User: How can a small protein cover an oily patch ringed by charged side chains? The site is on a bacterial response regulator, and the design is a 63-residue minibinder.

Target: MRKSKQRTVLVVDDEEFIGSILKRMLESVGHSVVVCSSSVEALAVSRTVEPELVISDFNLPGYQDGVDLCLAIRQAANRNVPAIIISGQTNNARKSQQNGFAFLGKPLKKMQLLNLVDNCLNYSAPVG

Starting binder: SSEIEFIMKILSQFEDKTEEAEDFAEDIRERAENGEITKKEFIEEFADFYEKTDIDFDFSFLN

In silico complex, binder last:
Amino acid sequence: MRKSKQRTVLVVDDEEFIGSILKRMLESVGHSVVVCSSSVEALAVSRTVEPELVISDFNLPGYQDGVDLCLAIRQAANRNVPAIIISGQTNNARKSQQNGFAFLGKPLKKMQLLNLVDNCLNYSAPVG
Amino acid sequence: SSEIEFIMKILSQFEDKTEEAEDFAEDIRERAENGEITKKEFIEEFADFYEKTDIDFDFSFLN
């Protein structure tokens, strides 16, 4: 059974270890994964990779948080790009969800992440 | 030794886990103490182990 060639996930986390783990996990279920370590890199890469999903840590180096990044990617792509924001701070769930992004709290649970990824890729909602 | 410190910090997450996780951690610890593993090699080996296991790890201390 063939999956869509356009199922590319962009992972944004400044910790190399975390990015590598997420990449390996997502590739194991058939996704193509590109990892970036900063918001500046991620925004630039998103213009050529055209990700179908962004998974970003809320805390990123620089002045943009992960929600700000995902909004910038959506605007640059001129389309609804779904995103999952990862954070250990529950306050960040509200900012994420108010902007139409999914939220996943730390510590990360593998099956919870994979299920949320499937939902985002299969049941994208219009940006209101 | 910053690479060794990183590796040992990650391995501390294996306490009170399965026997398989403890065996993996002991193998890595021995190799790290002997200078026989790099951070990059560790990341790849850990990723392989993590893919094959049901154990959830808390990496929030890295961000």

Reply: The binder begins with its third helix and the following loop against the target's nonpolar F17, I18, I21 and M25, while acidic side chains pair with target R24. Every structure and binding effect described here is computed, not measured. Each variant edits the parent, the best binder so far.

User: Binder E51, in the third helix, touches target S28, pairs with R24 and makes a backbone hydrogen bond to K110. Is E51D an improvement?

Reply: No, it's predicted to be on par, so the parent stays. Aspartate keeps the R24 salt bridge, adds one to K110 and hydrogen-bonds to S28, with no evident benefit.

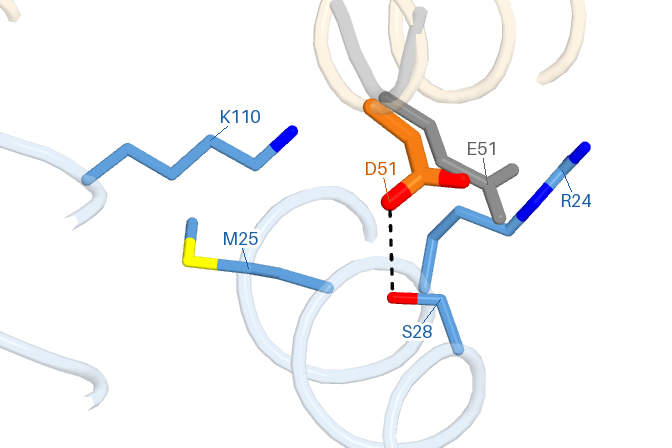
E51D near target R24, M25, S28 and K110, with the old side chain gray, the new one orange and target residues blue. The close-ups each come from a single predicted structure, whose polar contacts are dashed; the text counts only contacts that most of the models share.

User: Binder F59, in the loop, rests on target F17 and I18. Does F59M improve complementarity?

Reply: No, predicted binding worsens. Methionine reaches target I18, I21 and L108 but leaves F17, and binder N63 loses its hydrogen bonds. The ring probably helps position the loop.

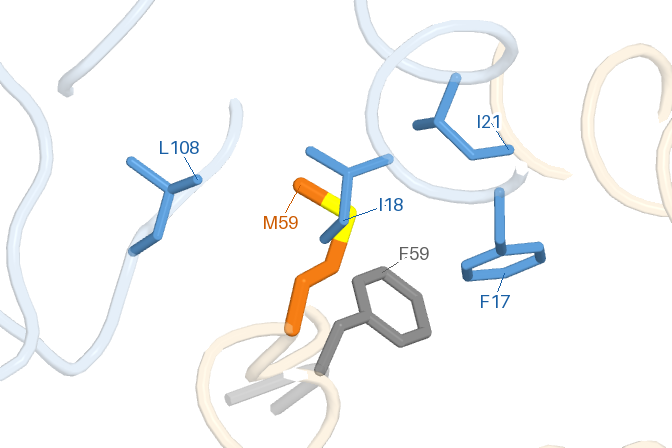
F59M beside target F17, I18, I21 and L108.

User: Binder F46, in the third helix, covers target F17 and I21, and terminal N63 hydrogen-bonds to target D13 and K106. Which way do F46W and N63R shift affinity?

Reply: Sharply downward, in the prediction. No reliable bound arrangement emerges. Tryptophan may crowd the patch, but either edit could be responsible.

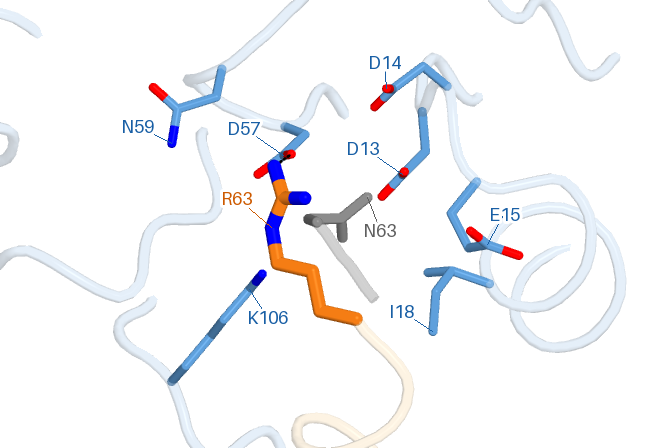
N63R near target D13, D14, E15 and K106.

User: Binder D48, in the third helix, forms a salt bridge with target R24. Is D48N better than the parent?

Reply: No, it's computed to be about level and isn't kept. Asparagine only grazes R24, suggesting that this salt bridge is dispensable.

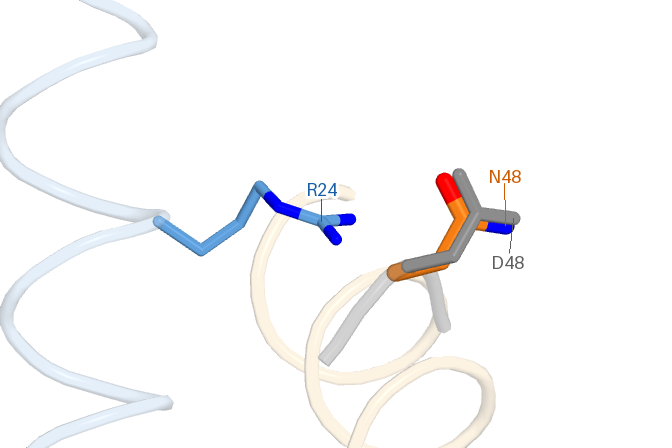
D48N beside target R24.

User: Does F46Y alone improve the fit where binder F46 meets target F17 and I21?

Reply: No, modelled binding worsens, and the binder's placement becomes uncertain. The added hydroxyl may be hard to accommodate in a snug, nonpolar spot.

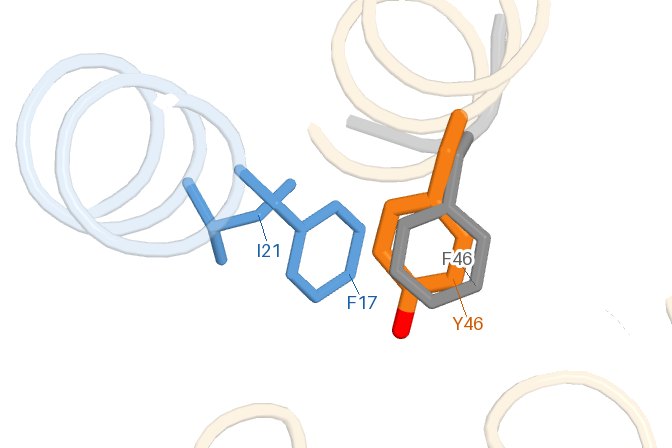
F46Y beside target F17 and I21.

User: Binder Y50, in the third helix, lies against target I21 and M25, with a backbone hydrogen bond to K110. Where does Y50L move affinity?

Reply: Downward; affinity is expected to drop. There is no dependable complex to inspect, but leucine plausibly covers less of the patch than the ring.

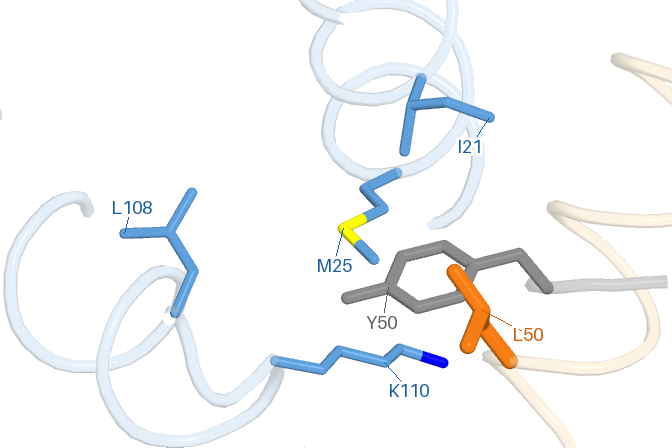
Y50L near target I21, M25, L108 and K110.

User: Is E51V an improvement, replacing the glutamate that contacts target R24, S28 and K110?

Reply: Yes, a predicted improvement, and it becomes the parent. Valine gives up the salt bridge and backbone hydrogen bond but touches target M25 as well as R24 and S28. Compact nonpolar packing seems worth more here than charge.

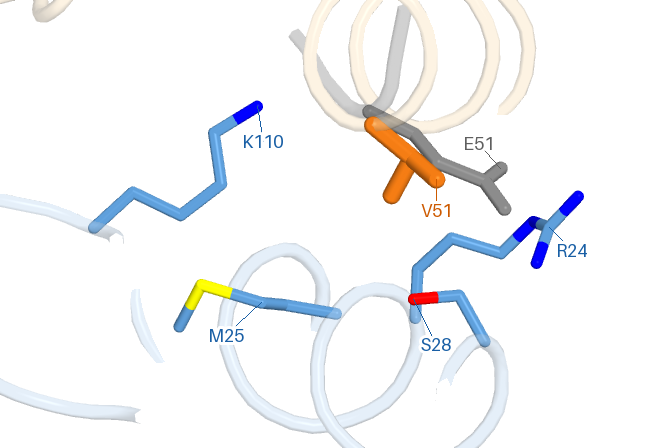
E51V beside target R24, M25, S28 and K110.

User: Binder V51 now meets target R24, M25 and S28, and loop residue L62 meets target E15, F17 and I18. Do V51A and L62M improve complementarity?

Reply: No, computed binding worsens. Alanine loses S28, methionine loses I18, and binder N63's hydrogen bonds disappear. Either edit might loosen the fit, despite some new packing elsewhere.

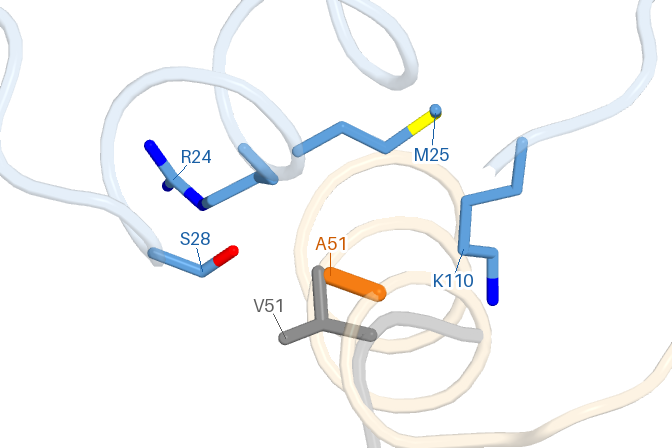
V51A beside target R24, M25, S28 and K110.

User: Binder I43, in the third helix, leans on target E16 and F17. Which way does I43R shift affinity?

Reply: Neither way; predicted affinity is about the same, and the parent stays. Arginine keeps both contacts and pairs with E16, but the cost of pulling charges from water may offset that gain.

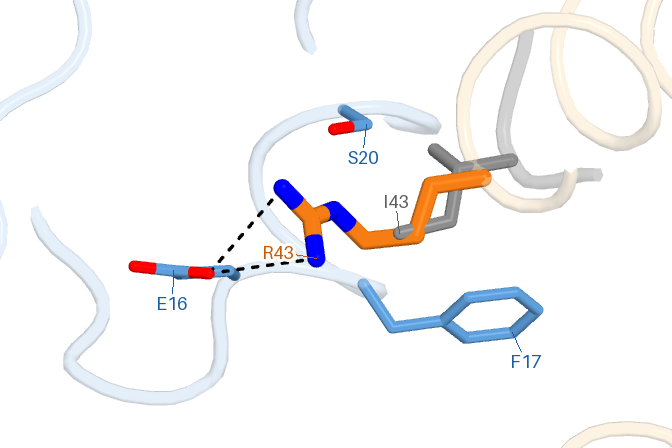
I43R beside target E16, F17 and S20.

User: Binder F46, Y50 and L62 together cover target F17, I18 and I21, while D48 pairs with target R24. Is a variant with F46L, D48S, Y50H and L62Y better?

Reply: No, it's a large predicted step backward, with no trustworthy placement. Changing several packing residues probably disrupts the interface's center, though no single edit can be blamed.

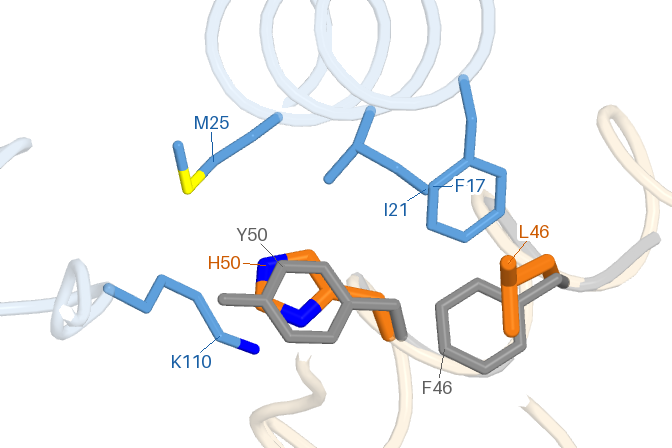
Y50H and F46L laid onto the parent's pose, near target F17, I21, M25 and K110.

User: Binder F6, in the first helix, touches target F17, and A47, in the third, touches target R24. Do F6M and A47V improve the fit?

Reply: No, modelled binding worsens greatly. Both contacts persist and valine adds target I21, while binder N63 loses its bond to target D13. These contacts don't explain so large a drop.

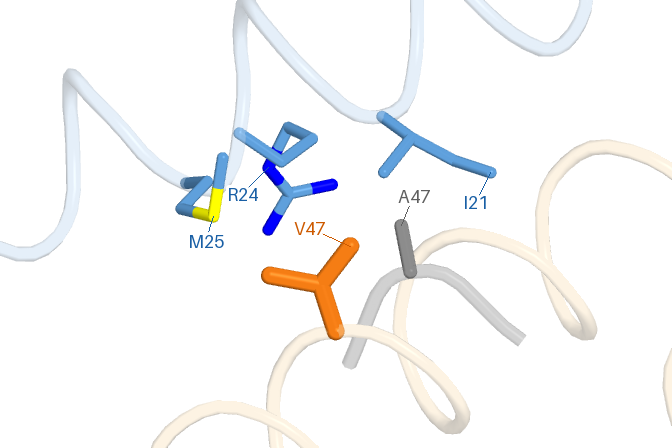
A47V beside target I21, R24 and M25.

User: Where does V51L take affinity, given valine's contacts with target R24, M25 and S28?

Reply: Downward, by prediction. Leucine keeps R24 and M25 but misses S28. Being nonpolar apparently isn't enough, and valine's shorter shape may fit better.

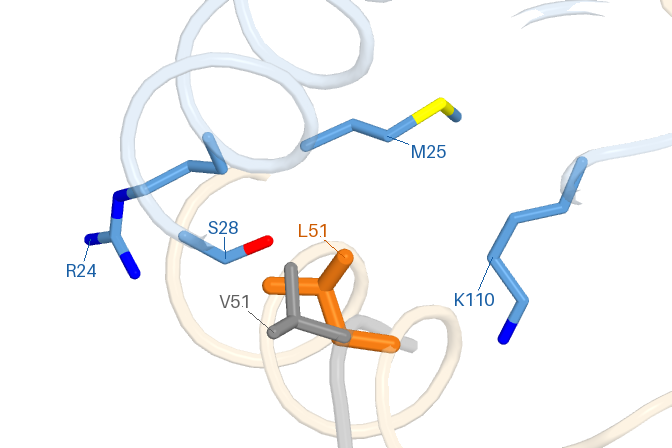
V51L beside target R24, M25, S28 and K110.

User: Is V51Q with D58T an improvement? It replaces that same valine and a loop aspartate resting on target P107.

Reply: No, it's computed to be far worse. Threonine retains P107, and glutamine retains R24 and S28 but loses M25. That fits a nonpolar preference at binder position 51, although D58T may contribute.

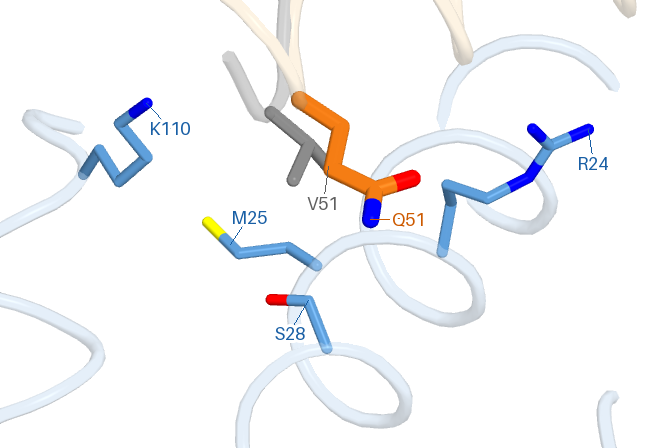
V51Q beside target R24, M25, S28 and K110.

User: Binder K52, ending the third helix, has no lasting target contact, and loop residue F57 just brushes target L108. Do K52A and F57M improve complementarity?

Reply: Yes, predicted binding improves, and both join the parent. Alanine makes no lasting contact, and methionine only skims target P107 and L108. Binder T53 and I55 gain hydrogen bonds to target K110 and F59 reaches target I21, while some other contacts lapse. The loop may settle differently, through either edit.

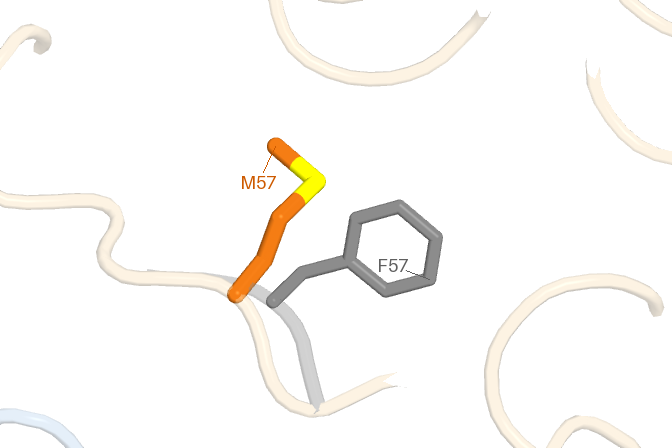
F57M, with no target residue close enough to be drawn.

User: Binder F6 touches target F17. In the third helix, F42 grazes that ring, E44 lacks a steady partner and A47 meets target I21. Which way do F6L, F42L, E44Y and A47S shift affinity?

Reply: Steeply downward, as modelled, with no credible bound structure. Shrinking two phenylalanines could weaken the binder's core, but the edits can't be separated.

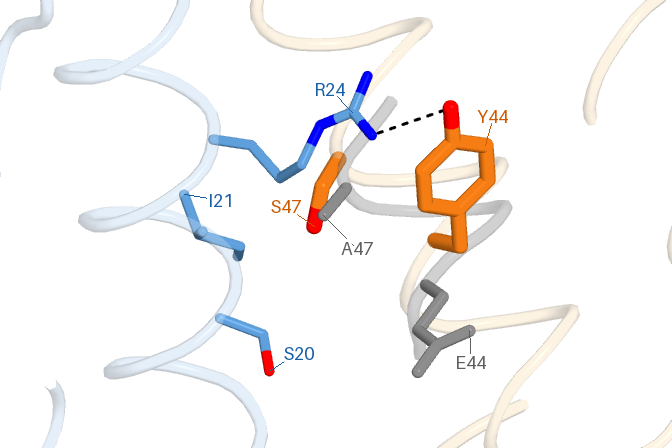
A47S and E44Y near target S20, I21 and R24.

User: Binder F6 contacts target F17, and Y50 contacts target I21 and K110. Does F6V with Y50T beat the parent?

Reply: No, it's a major predicted setback, and the binding geometry is unresolved. Small branched residues probably can't fill the space of two aromatic rings.

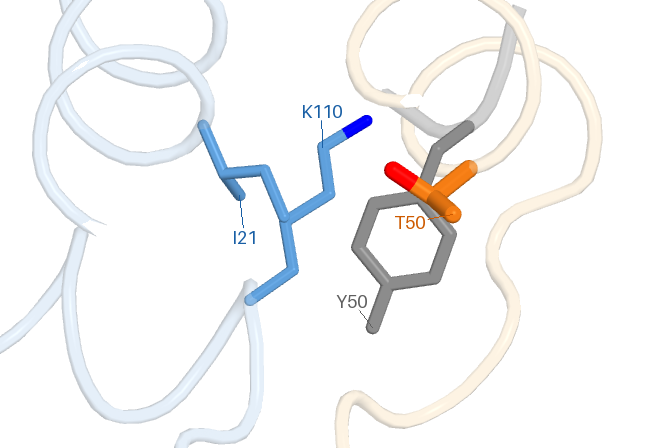
Y50T beside target I21 and K110.

User: Binder I43 touches target E16 and F17, and D58 touches target P107. Do I43L and D58R improve the interface?

Reply: No, computed binding is much worse. Leucine keeps only F17, arginine scarcely reaches P107, and binder F6 leaves F17. Reversing the charge near target K109 and K110 may hurt, though neither edit is isolated.

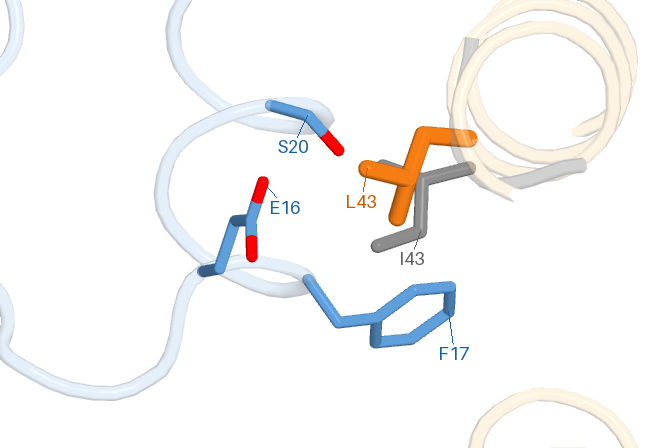
I43L beside target E16, F17 and S20.

User: Binder K17, in the first helix, makes no persistent target contact. How does K17L shift affinity?

Reply: In neither direction; expected affinity is essentially unchanged, so lysine stays. Leucine doesn't engage the target either, which is probably why.

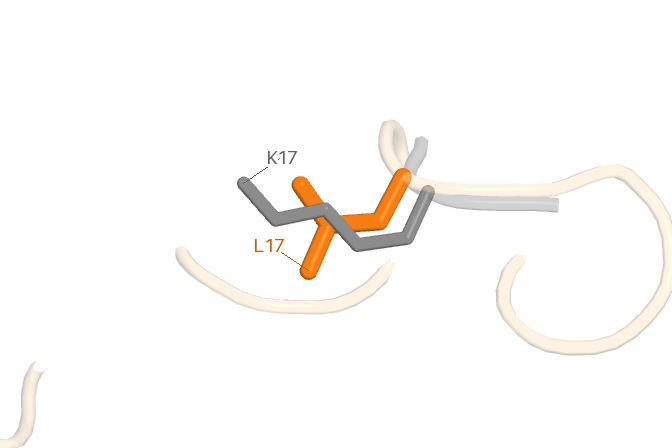
K17L, with no target residue near enough to be drawn.

User: Binder I10, in the first helix, touches target F17, and loop residue T18 has no steady contact. Binder I43 meets target E16 and F17, and D48 pairs with target R24. Is combining I10V, T18S, I43R and D48E an improvement?

Reply: Yes, a predicted improvement, and all four are kept. Valine retains F17, and serine has no steady contact. Arginine keeps its packing, pairs with E16 and hydrogen-bonds to target S20, while glutamate both pairs with R24 and lies against it. Longer charged side chains may suit this rim, but I43R alone is neutral in an earlier parent, so the credit belongs to the set.

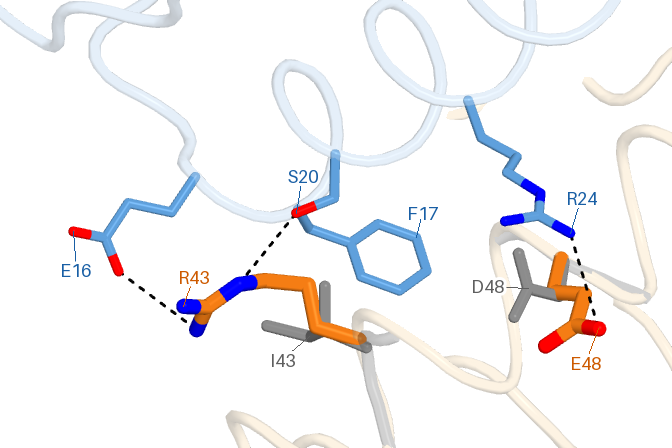
I43R and D48E near target E16, F17, S20 and R24.

User: Which design is best overall?

Reply: That variant, carrying I10V, T18S, I43R, D48E, E51V, K52A and F57M. It is predicted to bind far better than the start, with a confidently modelled interface.

Final binder: SSEIEFIMKVLSQFEDKSEEAEDFAEDIRERAENGEITKKEFREEFAEFYVATDIDMDFSFLN

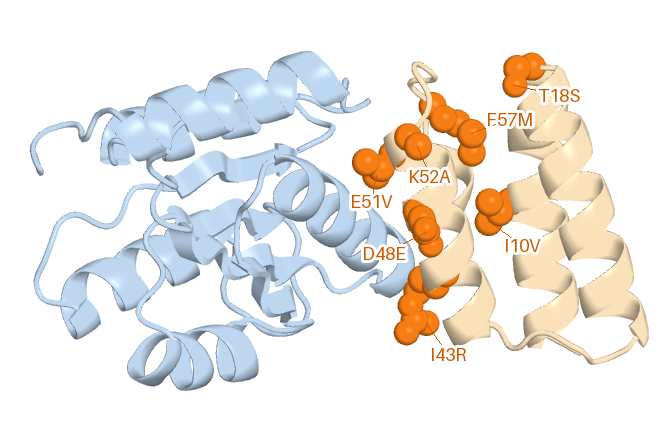
The final complex, with the target pale blue, the binder pale orange and side chains that differ from the start as orange spheres.

User: What does this target want from a binder?

Reply: The predictions favor aromatic binder residues F46, Y50 and F59 over target F17, I18 and I21, with binder F6, V10, F42 and L62 also surrounding F17. At binder position 51 they favor valine against target M25, over leucine or an acid.

At the rim, the favored design pairs binder R43 and E48 with target E16 and R24, and its loop hydrogen-bonds to target K110. An extra salt bridge alone brings no predicted gain.

The predictions argue against tyrosine at binder position 46 and against removing the rings at 50 or 59. Replacing binder F6, A47, D58 or L62 also looks risky, though that evidence comes only from combined edits.